# Fitting a minibinder to a strand of pyruvate ferredoxin oxidoreductase

An exposed β-strand poses a mixed chemical problem: a binder must replace the water around its backbone with hydrogen bonds while accommodating both charged and nonpolar side chains. The site on pyruvate ferredoxin oxidoreductase from a Bacillota bacterium offered such a strand, flanked by a helix and a loop. All structures and shifts in binding described here came from computation, not experiment.

Target sequence: MNVCFAGLGGQGVITASDILADIAFQHGCDVKKAEVHGMSQRGGFVASEVRFGETVMSPMIPDGEVDYLVVMAPDQAAVMAERLKPDGILINIADLDLTALPNKKAANVAILGALSRHLPFSTEEWFAALKRRFPAHLYAVNQEAFCIGKGGRTCDRIME

Starting binder, 81 residues: SNELYEKGKKYIKSELDNAKSDEVSIGISLSGSPEAEEKLVKQLVEFADKYIEKVPKVRKLKLQFKLSSGIPKIFTFYKKN

The two are predicted to dock like this:
Amino acid sequence: MNVCFAGLGGQGVITASDILADIAFQHGCDVKKAEVHGMSQRGGFVASEVRFGETVMSPMIPDGEVDYLVVMAPDQAAVMAERLKPDGILINIADLDLTALPNKKAANVAILGALSRHLPFSTEEWFAALKRRFPAHLYAVNQEAFCIGKGGRTCDRIME
Amino acid sequence: SNELYEKGKKYIKSELDNAKSDEVSIGISLSGSPEAEEKLVKQLVEFADKYIEKVPKVRKLKLQFKLSSGIPKIFTFYKKN
């Protein structure tokens, strides 16, 4: 499984990819990550690539082999398009309805919610990873953001 | 080029062999043309990927390169088992 997160500095690209890597590792997968920066240093472009599965041979994802391209800066979709498999899935933050988001800083958690629909990890596993990554006063905000991004007004299995 | 690769390999090997915890962070500063740096990063990442299997105590490796441009390239290896 090859997931590429792309965006700008300050959008939580690394945090989102770290959460995915943590879940995959706790689930018992082999996991490798690569952080890739733009060649031109164009104002903080950031990409973070997460590979996980039974066996991962390299942290680098070849062009055209990305399964899920997660774009946190909408204009990066076209720039990164050649990375995606022919049948790969683009998850663009521009396609999410984030108007109900309790805090705009949780947009990275919301896009993980959208990604979660395509991955074999339970809502409980996602919530556990969010709790490991963030302080306790952010649990409710992040769980709500995750559910908003997953495509529902509530998650089916919201943990208290 | 080959001399820099051998120096980088030796440094990575030493840091992994002498690791005092199951999580290791290694930083390498590079100089040279962008093309030379890219080739060296690829070679050292490939070495680290193979070598970490020989160091059973290490469960996580973070390998960071600081390029002459100042832009970092960072690779993280989670060793399953």
């Amino acid at each position: 499984m090859n997931v590429c997160f792309a965006g700008l500095g300050g959008q939580g690209v690394i945090t989102a990819s770290d959460i995915l890597a943590d879940i995959a590792f706790q689930h018992g997968c082999d996991v490798k990550k690569a952080e890739v920066h733009g060649m031109s240093q164009r104002g903080g472009f950031v990409a973070s690539e997460v590979r996980f599965g039974e066996t991962v041979m390299s942290p680098m994802i070849p062009d055209g082999e990305v399964d899920y391209l997660v774009v946190m800066a909408p204009d990066q979709a076209a720039v990164m398009a050649e990375r995606l498999k022919p049948d790969g899935i683009l998850i663009n933050i521009a396609d999410l309805d984030l108007t109900a988001l309790p805090n705009k800083k949780a947009a990275n958690v919301a896009i993980l919610g959208a990604l979660s629909r395509h991955l074999p990890f339970s809502t409980e596993e996602w919530f556990a990873a969010l709790k490991r990554r963030f302080p306790a006063h952010l649990y409710a905000v992040n769980q709500e953001a995750f559910c908003i991004g997953k495509g529902g007004r509530t998650c089916d299995r919201i943990m208290e | 080029s080959n001399e820099l690769y051998e120096k980088g390999k030796k440094y990575i090997k030493s840091e992994l062999d002498n690791a005092k915890s199951d999580e290791v962070s290694i930083g390498i500063s590079l100089s040279g043309s962008p093309e030379a740096e890219e080739k060296l990063v690829k070679q050292l990442v490939e070495f680290a990927d193979k070598y970490i299997e020989k160091v059973p105590k290490v469960r996580k490796l973070k390998l960071q390169f600081k390029l002459s441009s100042g832009i970092p390239k960072i690779f993280t290896f989670y060793k399953k088992n």

In the starting model, the binder's third strand paired with the target strand, with backbone hydrogen bonds from binder I74, T76 and Y78 to target E35, K33 and V31, respectively. The binder's second helix lay against target P59 and K32. This design was the first lead.

## 1. K73→R

The candidate carrying K73→R, in the binder's third strand, scored above the starting design. Lysine and arginine both only grazed target E35, so the contacts did not explain the gain. R73 was carried forward.

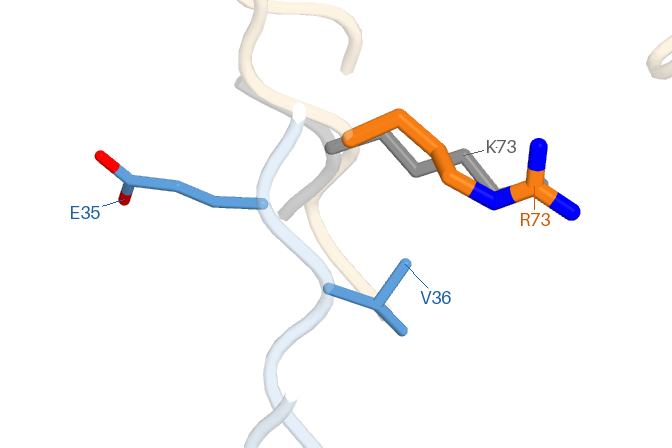
K73→R beside target E35 and V36, with the old side chain in gray, the new one in orange and target residues in blue. Dashes in these pictures mark polar contacts in a single prediction; some don't hold up in repeat predictions, and the text doesn't count them.

## 2. F77→W

With F77→W, farther along the same strand, predicted binding was much stronger. Tryptophan rested against target K32 and P59, as phenylalanine had, while binder Y78 lost contact with target A21. The larger ring probably covered more of the proline and of the lysine's hydrocarbon stem. This candidate became the current lead.

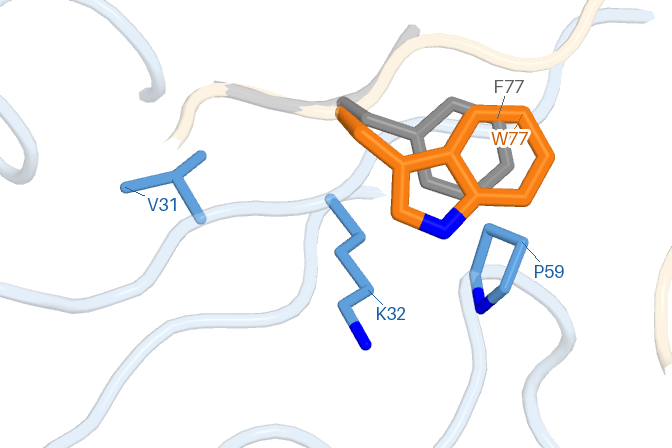
F77→W with target V31, K32 and P59.

## 3. I71→E

I71→E, in the loop before the third strand, was expected to help. In the current lead, isoleucine had leaned on target M39, whereas glutamate only brushed target H37, G38 and M39. Lighter contact gave no clear reason for the improvement. The substitution was kept.

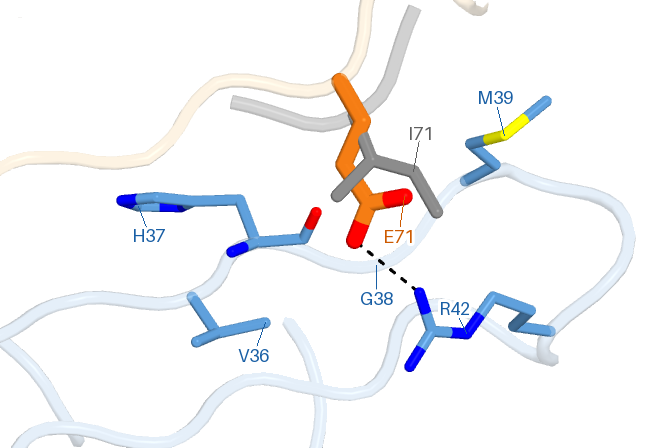
I71→E near target V36, H37, G38, M39 and R42.

## 4. D49→S and K80→H

A candidate combining D49→S in the second helix with K80→H in the terminal loop was predicted to bind better. D49 had formed a salt bridge with target K32 and touched P59; serine just skimmed target M57, S58 and P59. K80 had contacted target C29 and D30 and formed a salt bridge with E54; histidine instead lay against target F25 and G28 and hydrogen-bonded to the C29 backbone.

The new contacts may have outweighed the lost charge pairs, though this candidate could not separate the substitutions. Both entered the current lead.

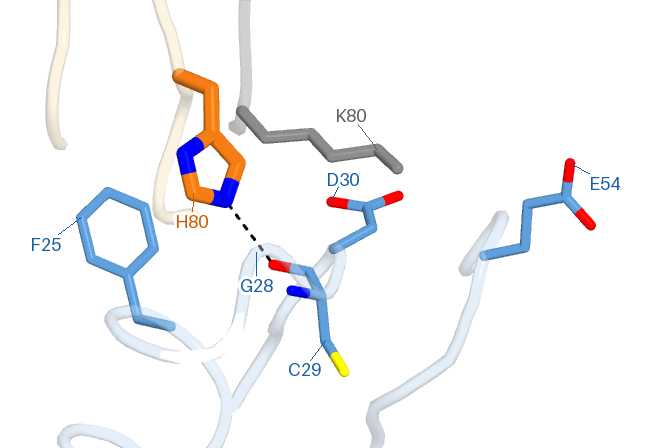
K80→H among target F25, G28, C29, D30 and E54.

## 5. E71→P and P72→F

Predicted binding was stronger with E71→P and P72→F, at the entrance to the third strand. E71 had by then settled against target M39, and its proline replacement met target V36. F72 kept the contact with target H37 and added a backbone hydrogen bond to it.

Proline lacks an amide hydrogen, so replacing it at position 72 plausibly let the strand pairing extend, although neither substitution was tested alone. Both were retained.

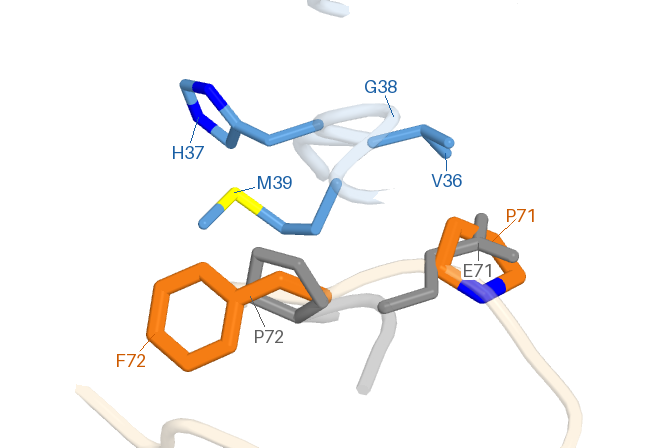
E71→P and P72→F with target V36, H37, G38 and M39.

## 6. E38→D and H80→K

Together, E38→D in the second helix and H80→K in the terminal loop scored below the current lead. Aspartate lost glutamate's faint contact with target M60. Lysine still met target F25 and G28, but its hydrogen bond went to the backbone of F25 instead of C29, and binder R73 lost the contact it had acquired with target V36. Histidine may have suited this spot better, but its effect was not isolated. Neither substitution was kept.

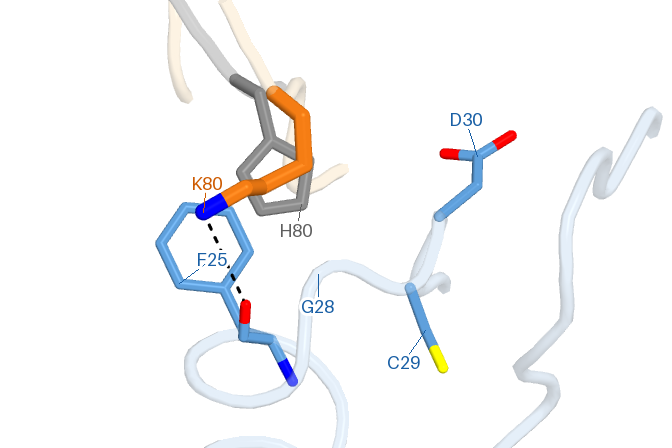
H80→K beside target F25, G28, C29 and D30.

## 7. F75→Y

F75→Y, midway along the third strand, left predicted binding essentially unchanged. Either ring sat against target A34, P59 and M60, while binder R73 slipped away from target V36. The added hydroxyl apparently offered little to this nonpolar patch, and F75 stayed.

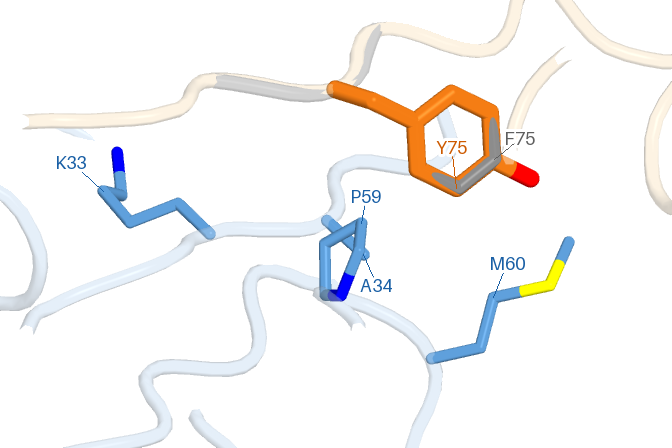
F75→Y with target K33, A34, P59 and M60.

## 8. E38→R

The helix substitution E38→R scored about level with the current lead. Glutamate had scarcely reached target M60, and arginine found no lasting partner. The position seemed too peripheral for a charge reversal to matter, and E38 remained.

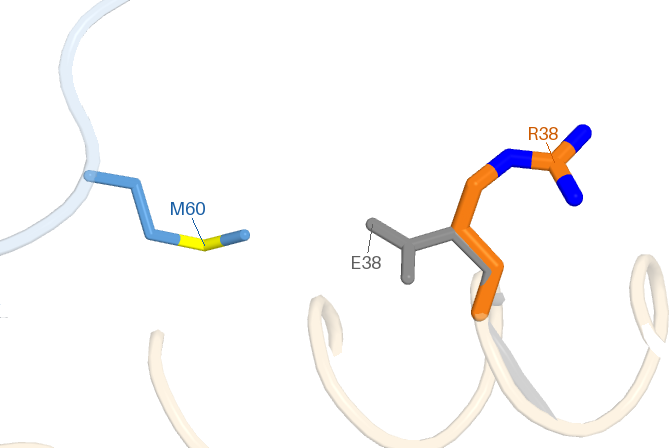
E38→R near target M60.

## 9. R73→P and Y78→K

The candidate with R73→P and Y78→K, both in the third strand, was predicted to bind far worse. R73 had touched target V36, and Y78 had contacted target A21, F25, V31 and K33. The new complex could not be modelled reliably, so its contacts were unknown. Proline might have distorted the strand, lysine might have suited the largely nonpolar patch poorly, or both. The pair was discarded.

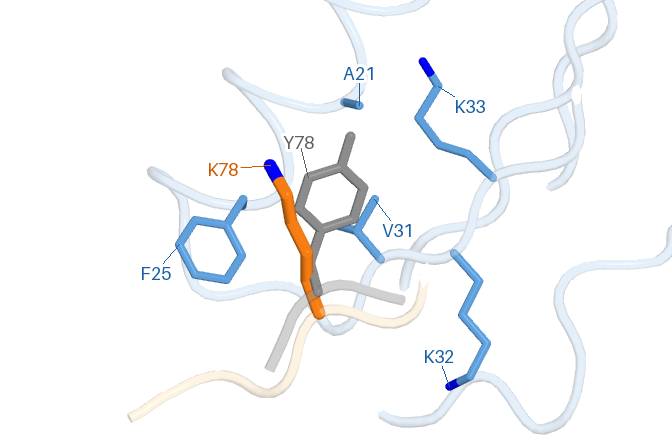
Y78→K with target A21, F25, V31, K32 and K33.

## 10. F72→H and F75→W

F72→H and F75→W, in the same strand, were expected to hurt considerably. Histidine preserved the backbone hydrogen bond to target H37 but lost the packing against it. Tryptophan met target A34, P59 and M60, as phenylalanine had, and binder R73 lost target V36. The bulkier ring may have fitted poorly, though the contacts did not establish which substitution was responsible. Neither was adopted.

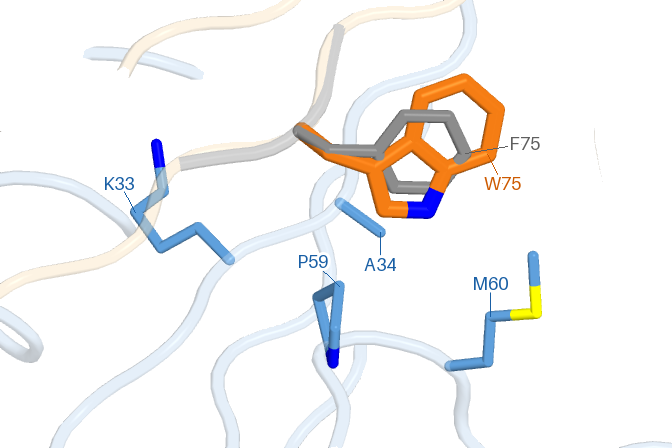
F75→W beside target K33, A34, P59 and M60.

## 11. Y78→L

Predicted binding was weaker with Y78→L, at the end of the third strand. Leucine retained target F25 and V31, including the backbone hydrogen bond, but did not reach A21 or K33. Elsewhere, binder T76 gained packing against target K33, binder H80 hydrogen-bonded to the target F25 backbone, and binder P71 lost target V36. The gains apparently could not make up for the ring's broader coverage, and Y78 stayed.

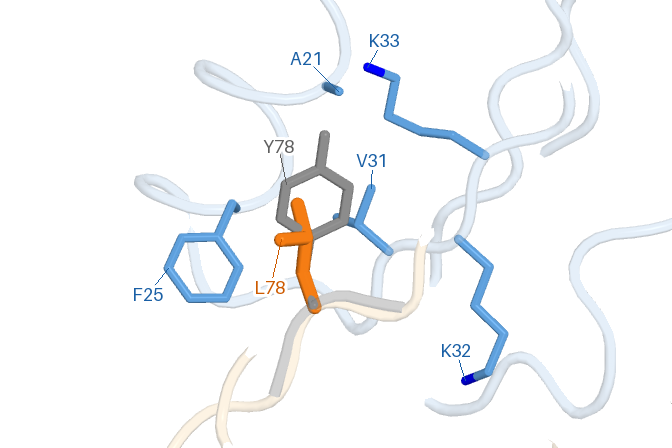
Y78→L among target A21, F25, V31, K32 and K33.

## 12. V45→F and S49→V

The helix pair V45→F and S49→V scored far below the current lead. Position 45 kept target P59 but traded M60 for K32, and position 49 exchanged its light touch on the target loop for contact with K32 as well. Binder W77 lost target P59, and binder R73 lost target V36. Extra bulk on the helix may have crowded the tryptophan out of place. Both substitutions were dropped.

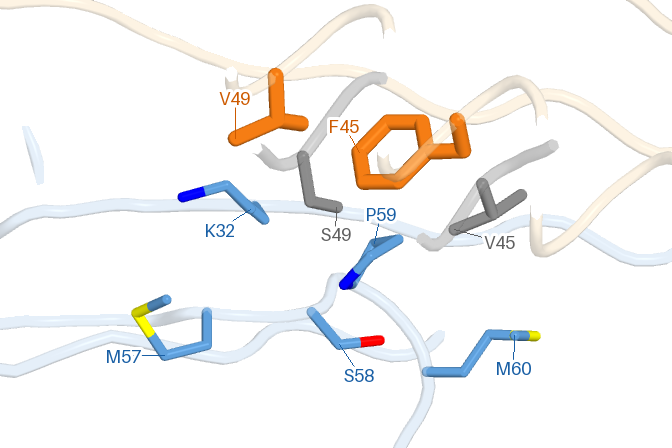
V45→F and S49→V with target K32, M57, S58, P59 and M60.

## 13. Y78→N

With Y78→N, the design was predicted to bind much worse. The backbone hydrogen bond to target V31 survived, but of tyrosine's packing partners only target F25 remained. Binder H80 gained a hydrogen bond to that residue's backbone. The decline from tyrosine through leucine to small, polar asparagine suggested that nonpolar coverage mattered here. The current lead was unchanged.

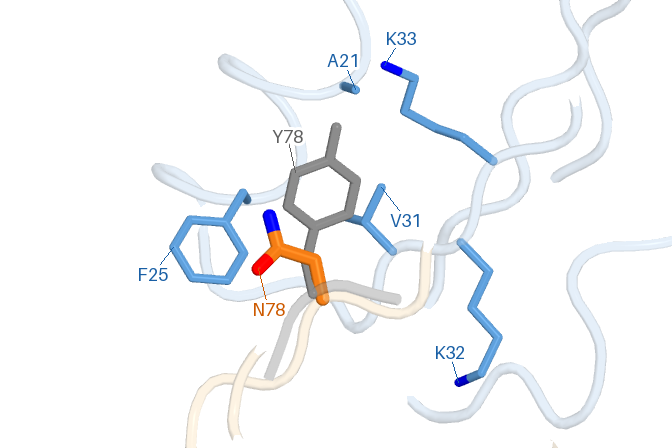
Y78→N beside target A21, F25, V31, K32 and K33.

## 14. R73→Y

R73→Y was expected neither to help nor to hurt appreciably. Tyrosine took over arginine's contact with target V36, while binder P71 lost its own. A positive charge therefore seemed unnecessary at this strand position. R73 was left in place.

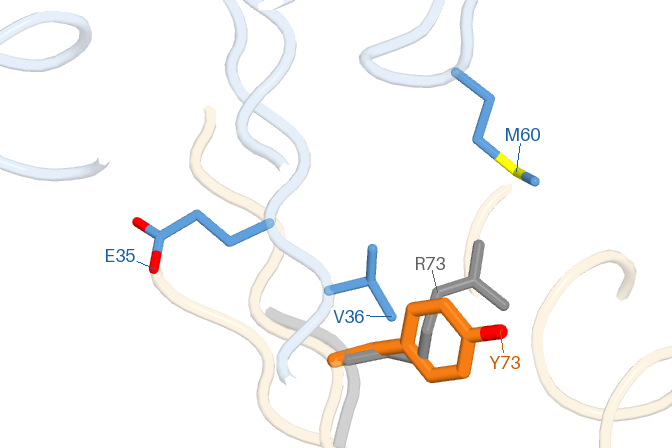
R73→Y with target E35, V36 and M60.

## 15. P71→I and I74→Y

Combining P71→I in the loop with I74→Y in the strand gave about the same predicted binding. Where proline had rested on target V36, isoleucine only grazed V36 through M39. Y74 reproduced the backbone hydrogen bond to target E35 and the packing against E35 and H37, while binder F72 stopped packing against that histidine. The larger side chain found no new partner, and neither substitution was kept.

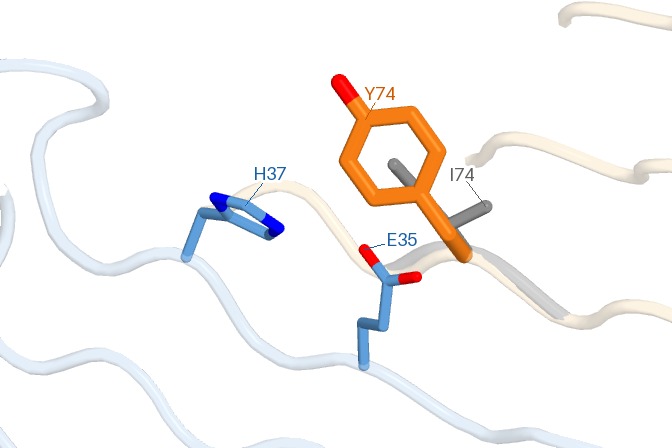
I74→Y next to target E35 and H37.

## 16. F72→V

The F72→V candidate scored on a par with the current lead and was set aside. Valine gave up the ring's packing against target H37 but held the backbone hydrogen bond. This suggested that position 72 contributed more through its backbone than through an aromatic side chain.

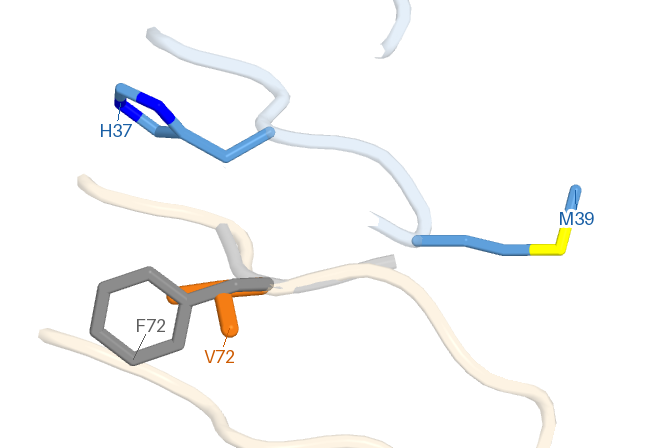
F72→V near target H37 and M39.

## 17. P71→G and F75→Y

P71→G with F75→Y was predicted to bind about as well as the current lead. Glycine lost target V36 and only brushed H37 and G38, while tyrosine again preserved the contacts with target A34, P59 and M60. Since F75→Y alone had been neutral, the loop proline appeared dispensable. Neither substitution was carried forward.

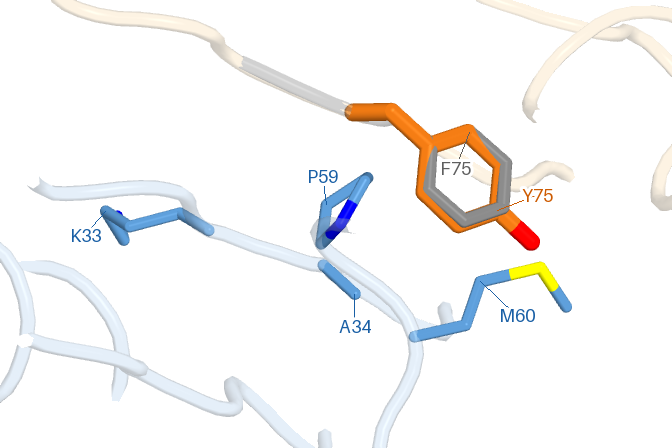
F75→Y among target K33, A34, P59 and M60.

## The final design

Candidate 5 was the best overall, with a confidently modelled interface and far stronger predicted binding than the starting design. Its net substitutions were D49→S, I71→P, P72→F, K73→R, F77→W and K80→H.

Final sequence: SNELYEKGKKYIKSELDNAKSDEVSIGISLSGSPEAEEKLVKQLVEFASKYIEKVPKVRKLKLQFKLSSGPFRIFTWYKHN

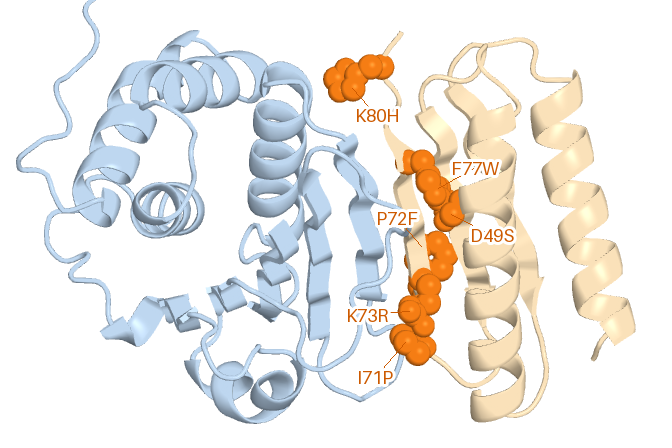
The final complex, with the target in pale blue, the binder in pale orange and side chains that differ from the start as orange spheres.

## What this target wants from a binder

The predictions favored a strand paired through binder positions 72, 74, 76 and 78 to target H37, E35, K33 and V31, with aromatic side chains covering the surfaces alongside. Tryptophan was preferred at 77, over target K32 and P59, and tyrosine at 78, across target A21, F25, V31 and K33. Either phenylalanine or tyrosine served at 75, against target A34, P59 and M60.

Around this core, they favored a compact helix face with binder V45 and S49, and histidine at 80 by target F25, G28 and C29, although these were tested only in paired substitutions. Binder position 72 accepted phenylalanine or valine, both of which supply a backbone amide hydrogen. At 73, arginine scored above lysine and level with tyrosine. Positions 38, 71 and 74 tolerated some variation in the final design.

The clearest thing to avoid was a smaller, nonaromatic residue at binder position 78. Paired substitutions also argued against added bulk at 45 and 49, histidine at 72 with tryptophan at 75, and proline at 73 with lysine at 78.